User: Which surface of the target, an acyl carrier protein from an uncultured Acetatifactor species, does this nanobody cover?
Target: MKADDVCSKVIEILDAYMEGVEWDSIGHDAGLAEQGMDSMTFIQVVVDIEAQFDIEIPDEYLLAEKMGTIGRIVDVVCGLLDGSI
Starting nanobody: QVQLQESGGGLVQAGGSLRLSCAASGTTLSGNVSGWYRQAPGKEREFVAAILSRGRTLYADSVKGRFTISRDNAKNTVYLQMNSLKPEDTAVYYCAVNEPKPGTRRPTRYWGQGTQVTVSS

This is the structural model for those sequences.
């Protein structure tokens, strides 16, 4: 699956949980916590990502420093899908 | 209607332990993400721990290794075991659950009333 396709699906999931975010206007390195995502919402997003891509995200990645931006989430998902992580 | 009732707070000396309980009604904890937040006087409410629907757990760095979250699905209750307590852990502890809304994935967050934990030096 190409990274652009992963990114589109990740944004779709985030949009379901985060009202009022202008996804076209924020950078993929912008912090999702600063956009209003708290820790329990982040956990819910992870559950949906695992189901969407049929993956299991290791516990060591369930941290804002590892998955706190769109870009980092896409990197983790792509890495799991291609086996590099 | 969803109701969350915390219990188990109190006064404890530094180094001591407490176990908090949160009994839920009007929702099923096993199907939802639930957890604990805390708020010290003059500070914002901060995340402490969460347990996912499938049982995975997540902790704030400040409590990792000292606190353990668990869930008893038969009692519809989530627990927070707090060991090696420090004065910095003094706060009101709130239980929370994310319940999905019908027709959307966006959950509704419900909160308990809070239970006071005071750790004396």
């Amino acid at each position: 699956m190409k990274a652009d396709d992963v990114c589109s699906k990740v944004i779709e999931i985030l949009d379901a949980y985060m009202e009022g975010v202008e996804w076209d206007s924020i950078g993929h390195d912008a912090g999702l916590a600063e956009q209003g995502m708290d820790s329990m919402t982040f956990i819910q997003v992870v559950v949906d990502i695992e189901a969407q891509f049929d993956i299991e995200i290791p516990d060591e990645y369930l941290l804002a420093e590892k998955m706190g931006t769109i870009g980092r989430i896409v990197d983790v998902v792509c890495g799991l899908l291609d086996g590099s992580i | 209607q969803v109701q969350l009732q915390e219990s188990g707070g109190g006064l404890v000396q530094a180094g001591g332990s407490l176990r908090l309980s949160c009994a839920a009604s009007g929702t099923t904890l096993s199907g939802n993400v639930s957890g604990w937040y805390r708020q010290a006087p003059g500070k914002e409410r901060e995340f402490v721990a969460a347990i996912l629907s499938r049982g995975r757990t997540l902790y704030a760095d400040s409590v990792k290794g000292r606190f353990t979250i668990s869930r008893d699905n038969a009692k519809n209750t989530v627990y927070l075991q707090m060991n090696s307590l420090k004065p910095e852990d003094t706060a009101v502890y709130y239980c929370a659950v994310n319940e999905p809304k019908p027709g959307t994935r966006r959950p509704t967050r419900y909160w308990g009333q809070g239970t006071q934990v005071t750790v004396s030096s």

Advisor: It covers a mostly helical face, where target Met40, Ile43, Val47 and Leu62 form a hydrophobic patch bordered by Tyr17 and the acidic Glu19, Asp38, Asp48, Glu50 and Asp59. All three CDRs and part of the framework make contact. Numbering is sequential along each chain rather than by an antibody scheme. Every structure and change in binding here is computed, not measured. Each candidate is compared with the template, the best design so far.

User: What does R106S do? In CDR3, Arg106 lies against target Tyr17, hydrogen-bonds to its backbone and forms a salt bridge with Glu19.

Advisor: The score is essentially unchanged, and the template stays. Ser106 trades those contacts for a backbone-to-backbone hydrogen bond with target Ala16, so the salt bridge appears dispensable.

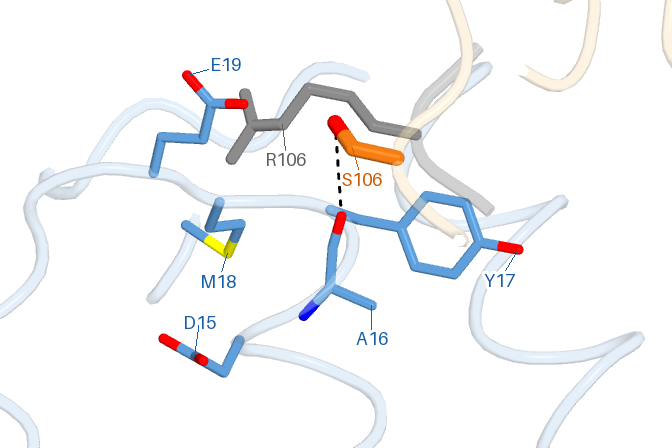
R106S near target Ala16, Tyr17 and Glu19, with the old side chain gray, the new one orange and the target blue. The close-ups each come from a single predicted structure, whose polar contacts are dashed; a bond that most other predictions lack is treated as absent in the text.

User: What about G35N+V97Y? Gly35 in CDR1 and Val97 in CDR3 each just graze target Met40.

Advisor: The pair is disfavored by the calculation, which finds no reliable binding pose. Either larger side chain might crowd the region around the methionine, but their effects cannot be separated.

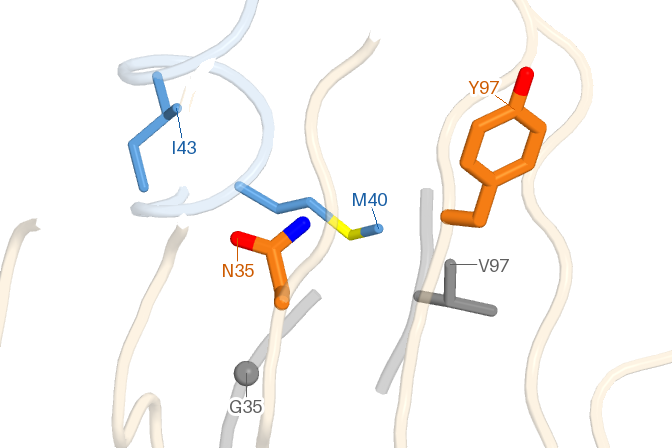
G35N+V97Y with target Met40 and Ile43.

User: And A50Y, where CDR2's Ala50 only brushes target Ile43?

Advisor: It comes out about level and is not kept. Tyr50 hydrogen-bonds to target Ser39 and rests against Met40 and Ile43, but the binder's Tyr37, Phe47 and Asn98 give up contacts with Ser39 or Met40. The gains and losses seem to cancel.

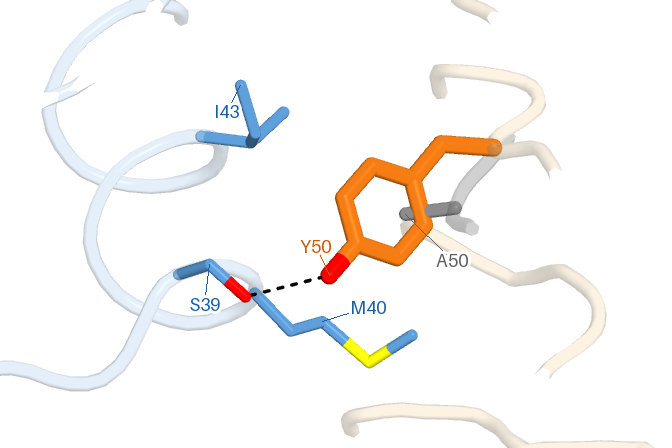
A50Y with target Ser39, Met40 and Ile43.

User: How does R56K+R109I fare? CDR2's Arg56 forms salt bridges with target Glu50 and Asp59 and hydrogen-bonds to the Ile57 backbone. CDR3's Arg109 pairs with target Asp38 and touches Met40.

Advisor: This candidate is inferior by the score, with no dependable pose. Isoleucine cannot form a salt bridge, and lysine offers fewer hydrogen-bonding arrangements than arginine, so either change could matter.

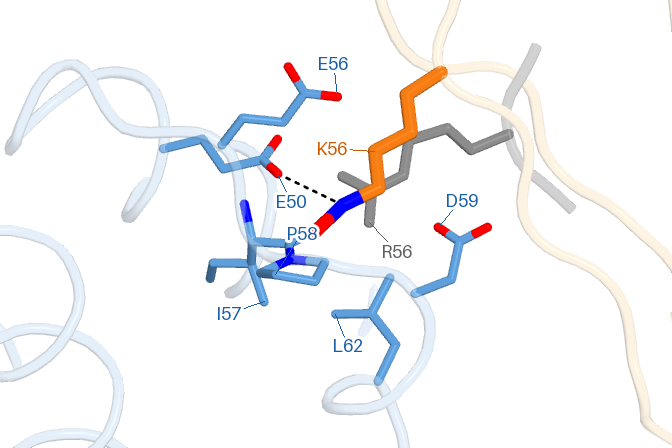
R56K with target Glu50, Ile57, Asp59 and Leu62.

User: Pro100 in CDR3 has no consistent contact with the target. What happens with P100R?

Advisor: The calculation strongly favors it, and it becomes the template. Arg100 forms a salt bridge with target Asp48 and a hydrogen bond with Tyr17. The binder's Pro107 also gains contact with target Gln44, and Arg109 a hydrogen bond to Thr41. A long, positive side chain probably suits this spot because it reaches polar partners that proline cannot.

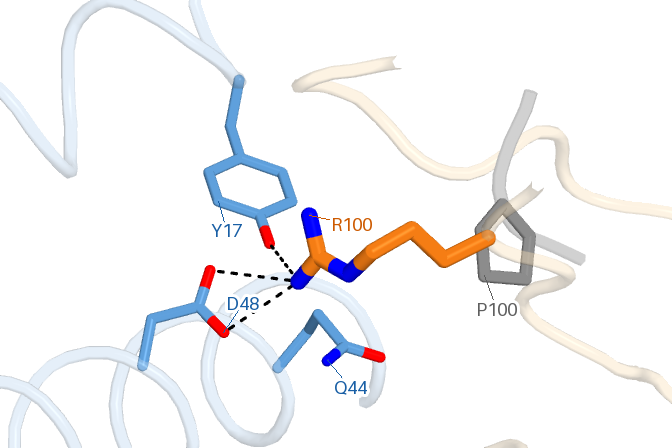
P100R with target Tyr17, Gln44 and Asp48.

User: What of R109N, given that Arg109 now engages target Asp38, Met40 and Thr41?

Advisor: It is far inferior by the score. Asn109 retains only the Met40 contact. The binder's Tyr37 also loses its hydrogen bond to target Asp38, and Phe47 comes away from Ser39 and Met40. Despite some gains elsewhere, a short, neutral side chain seems unable to anchor this acidic edge.

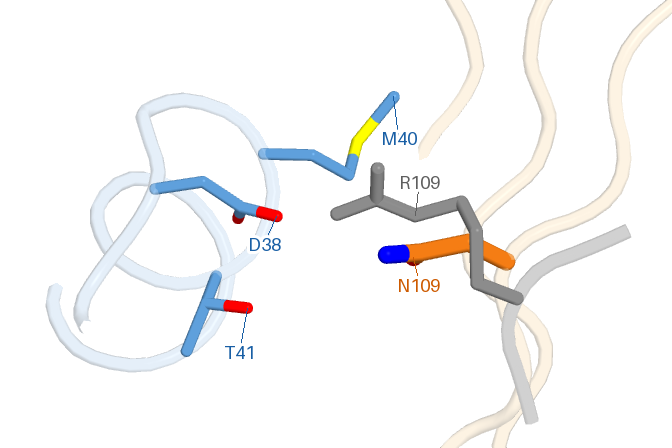
R109N with target Asp38, Met40 and Thr41.

User: How about L52I+V97G? CDR2's Leu52 sits on target Ile43 and Val47, while Val97 skims Met40.

Advisor: The calculation disfavors the combination. Ile52 and Gly97 keep the same partners, but the binder's Asn98 loses its hydrogen bond to the target Met40 backbone. Glycine may loosen the base of CDR3, or isoleucine may fit less well; neither is tested alone.

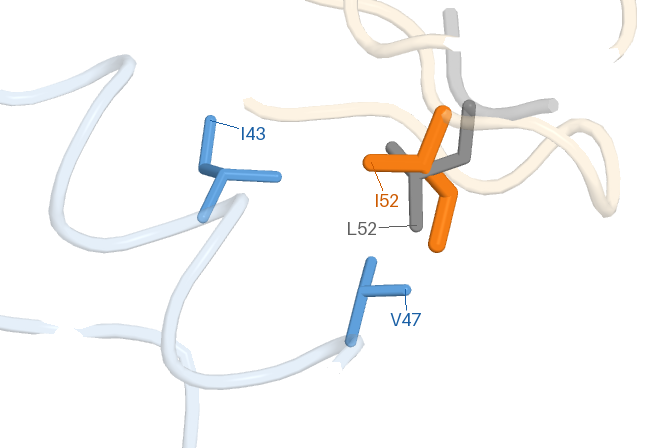
L52I with target Ile43 and Val47.

User: Ala96 in CDR3 nestles against target Met40. What does A96N bring?

Advisor: It is heavily disfavored by the calculation. Asn96 makes no stable target contact. The binder's Phe47 and Asn98 also lose their hold on Met40, and Tyr37 its bond to target Asp38. A larger, polar group probably disrupts the snug, nonpolar space around the methionine.

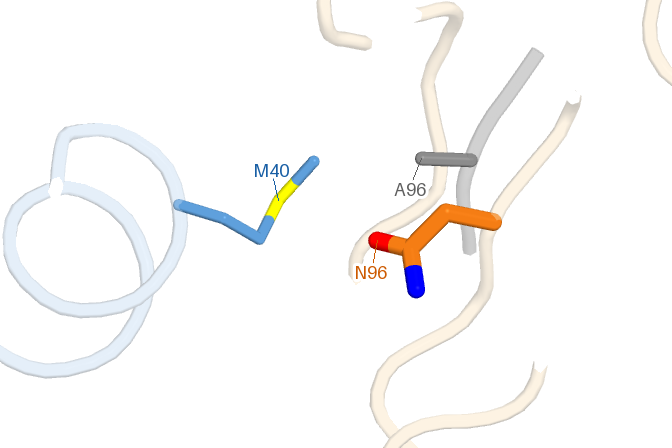
A96N with target Met40.

User: And V33P+L58R? CDR1's Val33 and CDR2's Leu58 both touch target Ile43, and Leu58 also meets Leu62.

Advisor: By the score this pair is much inferior, and no trustworthy pose emerges. Proline could distort CDR1, while arginine would put a charge on a hydrophobic patch. Either might be responsible.

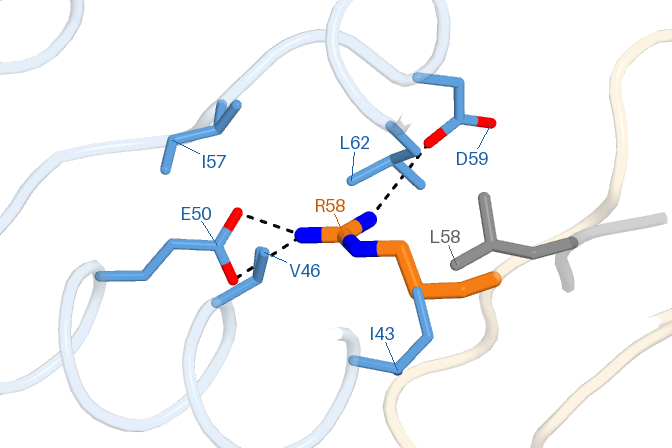
L58R with target Ile43, Glu50, Asp59 and Leu62.

User: What follows from E99V+R106A in CDR3? Glu99 has no regular target partner, while Arg106 touches target Tyr17 and pairs with Glu19.

Advisor: The candidate is superior by the score, so both substitutions join Arg100 in the template. Val99 still has no steady contact, Ala106 lies against target Ala16 and Tyr17, and the binder's Arg105 gains a salt bridge with target Asp15. Removing a negative charge may help against this acidic surface, and alanine may let the loop settle, but the credit cannot be divided.

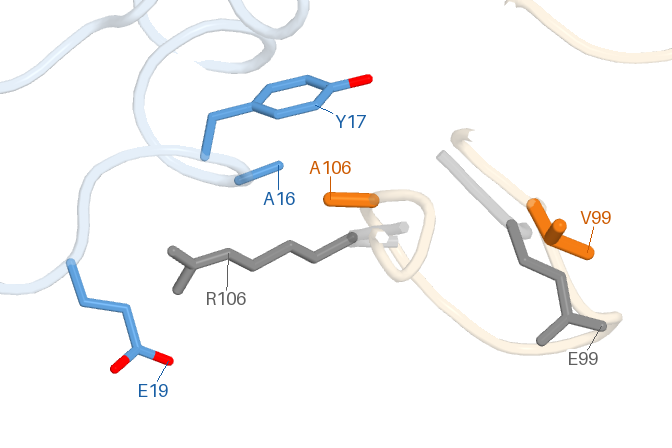
E99V+R106A with target Ala16, Tyr17 and Glu19.

User: In this template, Ala50 lightly touches target Met40 and Ile43. How does A50V compare?

Advisor: It is disfavored by the calculation. Val50 presses against target Ile43, while the binder's Val33 shifts from Ile43 to Met40 and Phe47 loses both. Since tyrosine is tolerated in the starting design, size alone is an unlikely explanation. Valine's branching near the backbone may displace its neighbors.

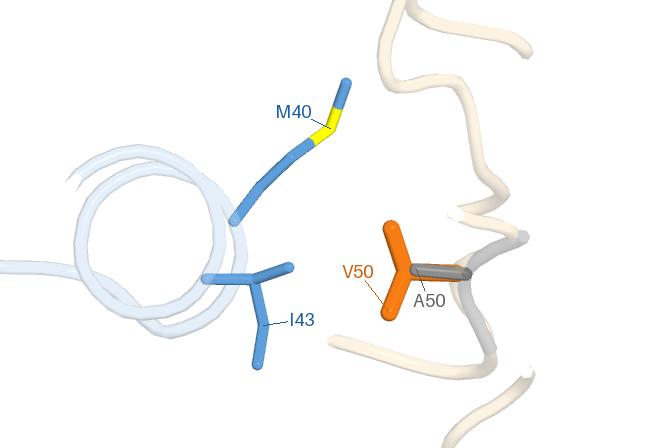
A50V with target Met40 and Ile43.

User: What about N32Y+R56K? CDR1's Asn32 makes no lasting target contact, and Arg56 still holds target Glu50, Asp59 and the Ile57 backbone.

Advisor: The score rates it inferior. Tyr32 finds no partner, and Lys56 only grazes target Asp59 and Leu62, without the salt bridges or the backbone bond. This suggests that arginine's broad guanidinium group matters beyond its charge, though the lysine never appears on its own.

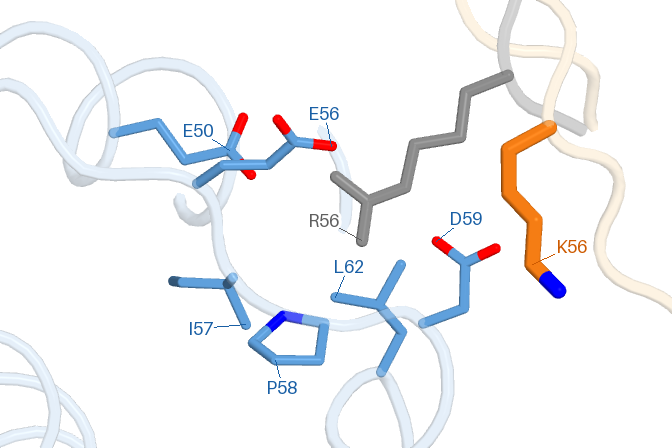
R56K with target Glu50, Ile57, Asp59 and Leu62.

User: What does G35E do, with Gly35 at the fringe of target Met40?

Advisor: The calculation strongly disfavors it and cannot place the binder with confidence. As with the candidate carrying Asn35, there may be too little room for a polar side chain beside the methionine, and burying a charge would add to the cost.

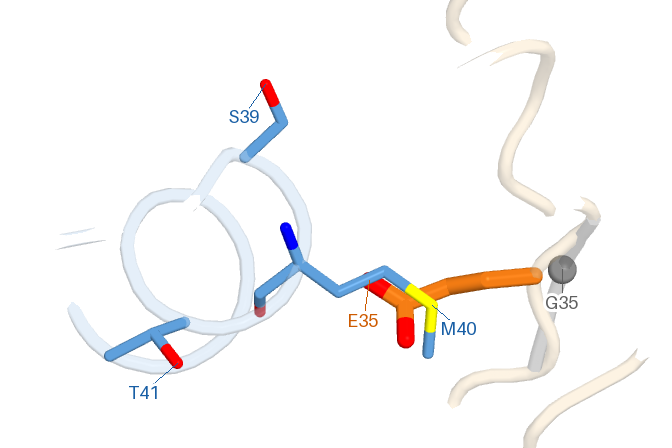
G35E laid onto the template's pose, with target Ser39, Met40 and Thr41.

User: Ala106 rests on target Ala16 and Tyr17. How does A106L turn out?

Advisor: Leucine is far inferior by the score. It touches the same residues, but the binder's Arg105 loses its salt bridge with target Asp15. Branched bulk may shift the loop, although the earlier arginine and serine are about equivalent, and the contacts do not fully explain so large a drop.

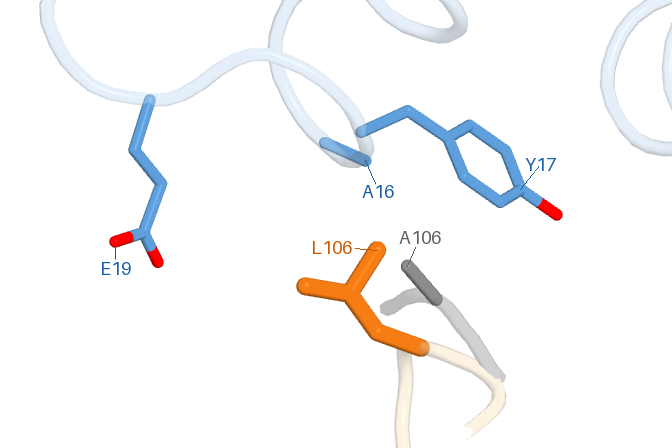
A106L with target Ala16, Tyr17 and Glu19.

User: And V33S+P107F? Val33 contacts target Ile43, and CDR3's Pro107 lies against target Tyr17 and Gln44.

Advisor: Together they are sharply disfavored by the calculation, leaving no credible pose. Serine offers less nonpolar surface, while phenylalanine adds bulk and removes proline's backbone restraint. Which matters more is unresolved.

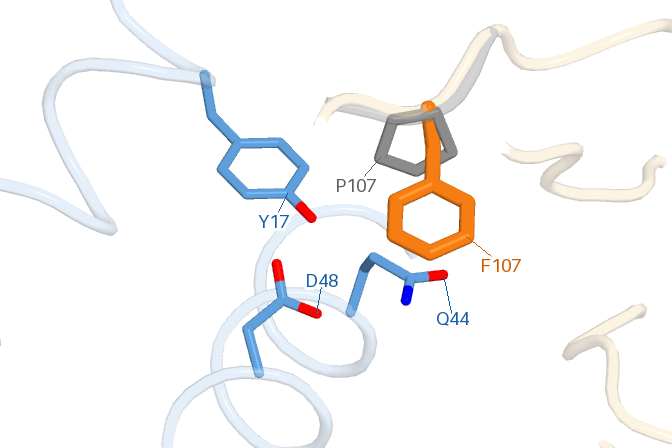
P107F laid onto the template's pose, with target Tyr17, Gln44 and Asp48.

User: What happens with L58V, where Leu58 spans target Ile43 and Leu62?

Advisor: Valine is favored by the calculation and enters the template. It keeps both contacts and adds target Leu63, which the binder's Phe47 now reaches too. The shorter hydrophobic side chain may let the surfaces sit closer. That apparently outweighs Val33 leaving target Ile43, Arg109 leaving Met40, and the binder's Asp61 approaching the like-charged target Glu65.

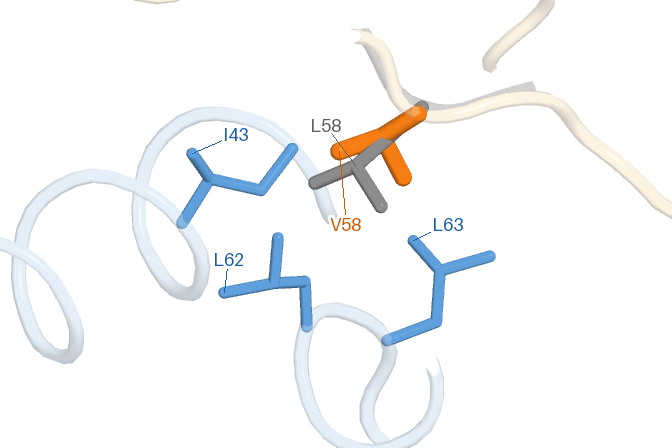
L58V with target Ile43, Leu62 and Leu63.

User: Thr104 in CDR3 has no persistent target contact. What does T104L do?

Advisor: The score hardly moves, and the template stays. Leu104 also finds no steady partner, so its added hydrophobic surface probably goes unused.

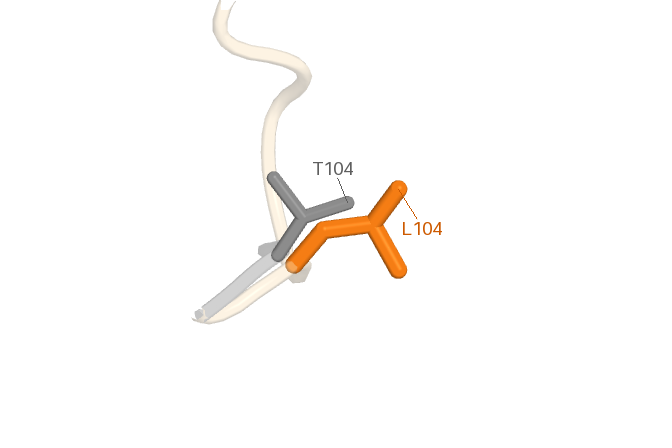
T104L, with no target residue close enough to be drawn.

User: Which design is best overall?

Advisor: The one carrying L58V+E99V+P100R+R106A. It is far superior to the start by the score, and its interface is predicted with confidence.
Final nanobody: QVQLQESGGGLVQAGGSLRLSCAASGTTLSGNVSGWYRQAPGKEREFVAAILSRGRTVYADSVKGRFTISRDNAKNTVYLQMNSLKPEDTAVYYCAVNVRKPGTRAPTRYWGQGTQVTVSS

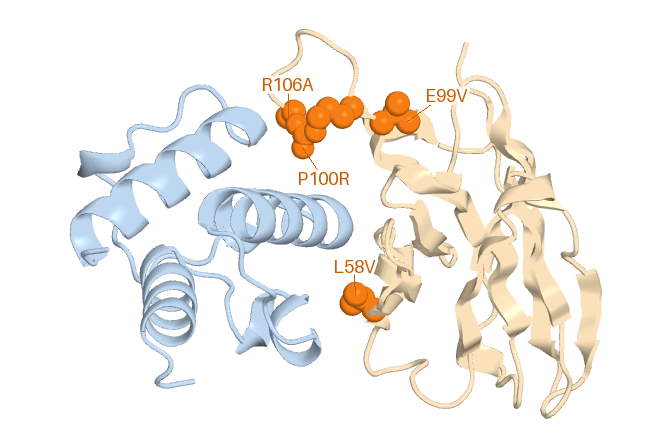
The final complex, with the target pale blue, the binder pale orange and side chains that differ from the start as orange spheres.

User: What does this target want from a binder?

Advisor: The predictions favor a close hydrophobic fit ringed by arginines. Around target Met40, that means small binder residues, Gly35 and Ala96, alongside aromatic Tyr37 and Phe47, with Asn98 hydrogen-bonding to the target backbone. The binder's Leu52 and compact Val58 cover target Ile43, Val47, Leu62 and Leu63, while Ala106 and Pro107 rest against Tyr17.

At the acidic rim, binder Arg56 pairs with target Glu50 and Asp59, Arg100 with Asp48, Arg105 with Asp15, and Arg109 with Asp38. Single substitutions support Arg100 and Arg109 most directly, whereas the salt bridge from position 106 appears unnecessary.

The calculations argue against larger polar residues at binder positions 35 and 96, valine at 50, leucine at 106, and giving up Arg109 or, less certainly, Arg56.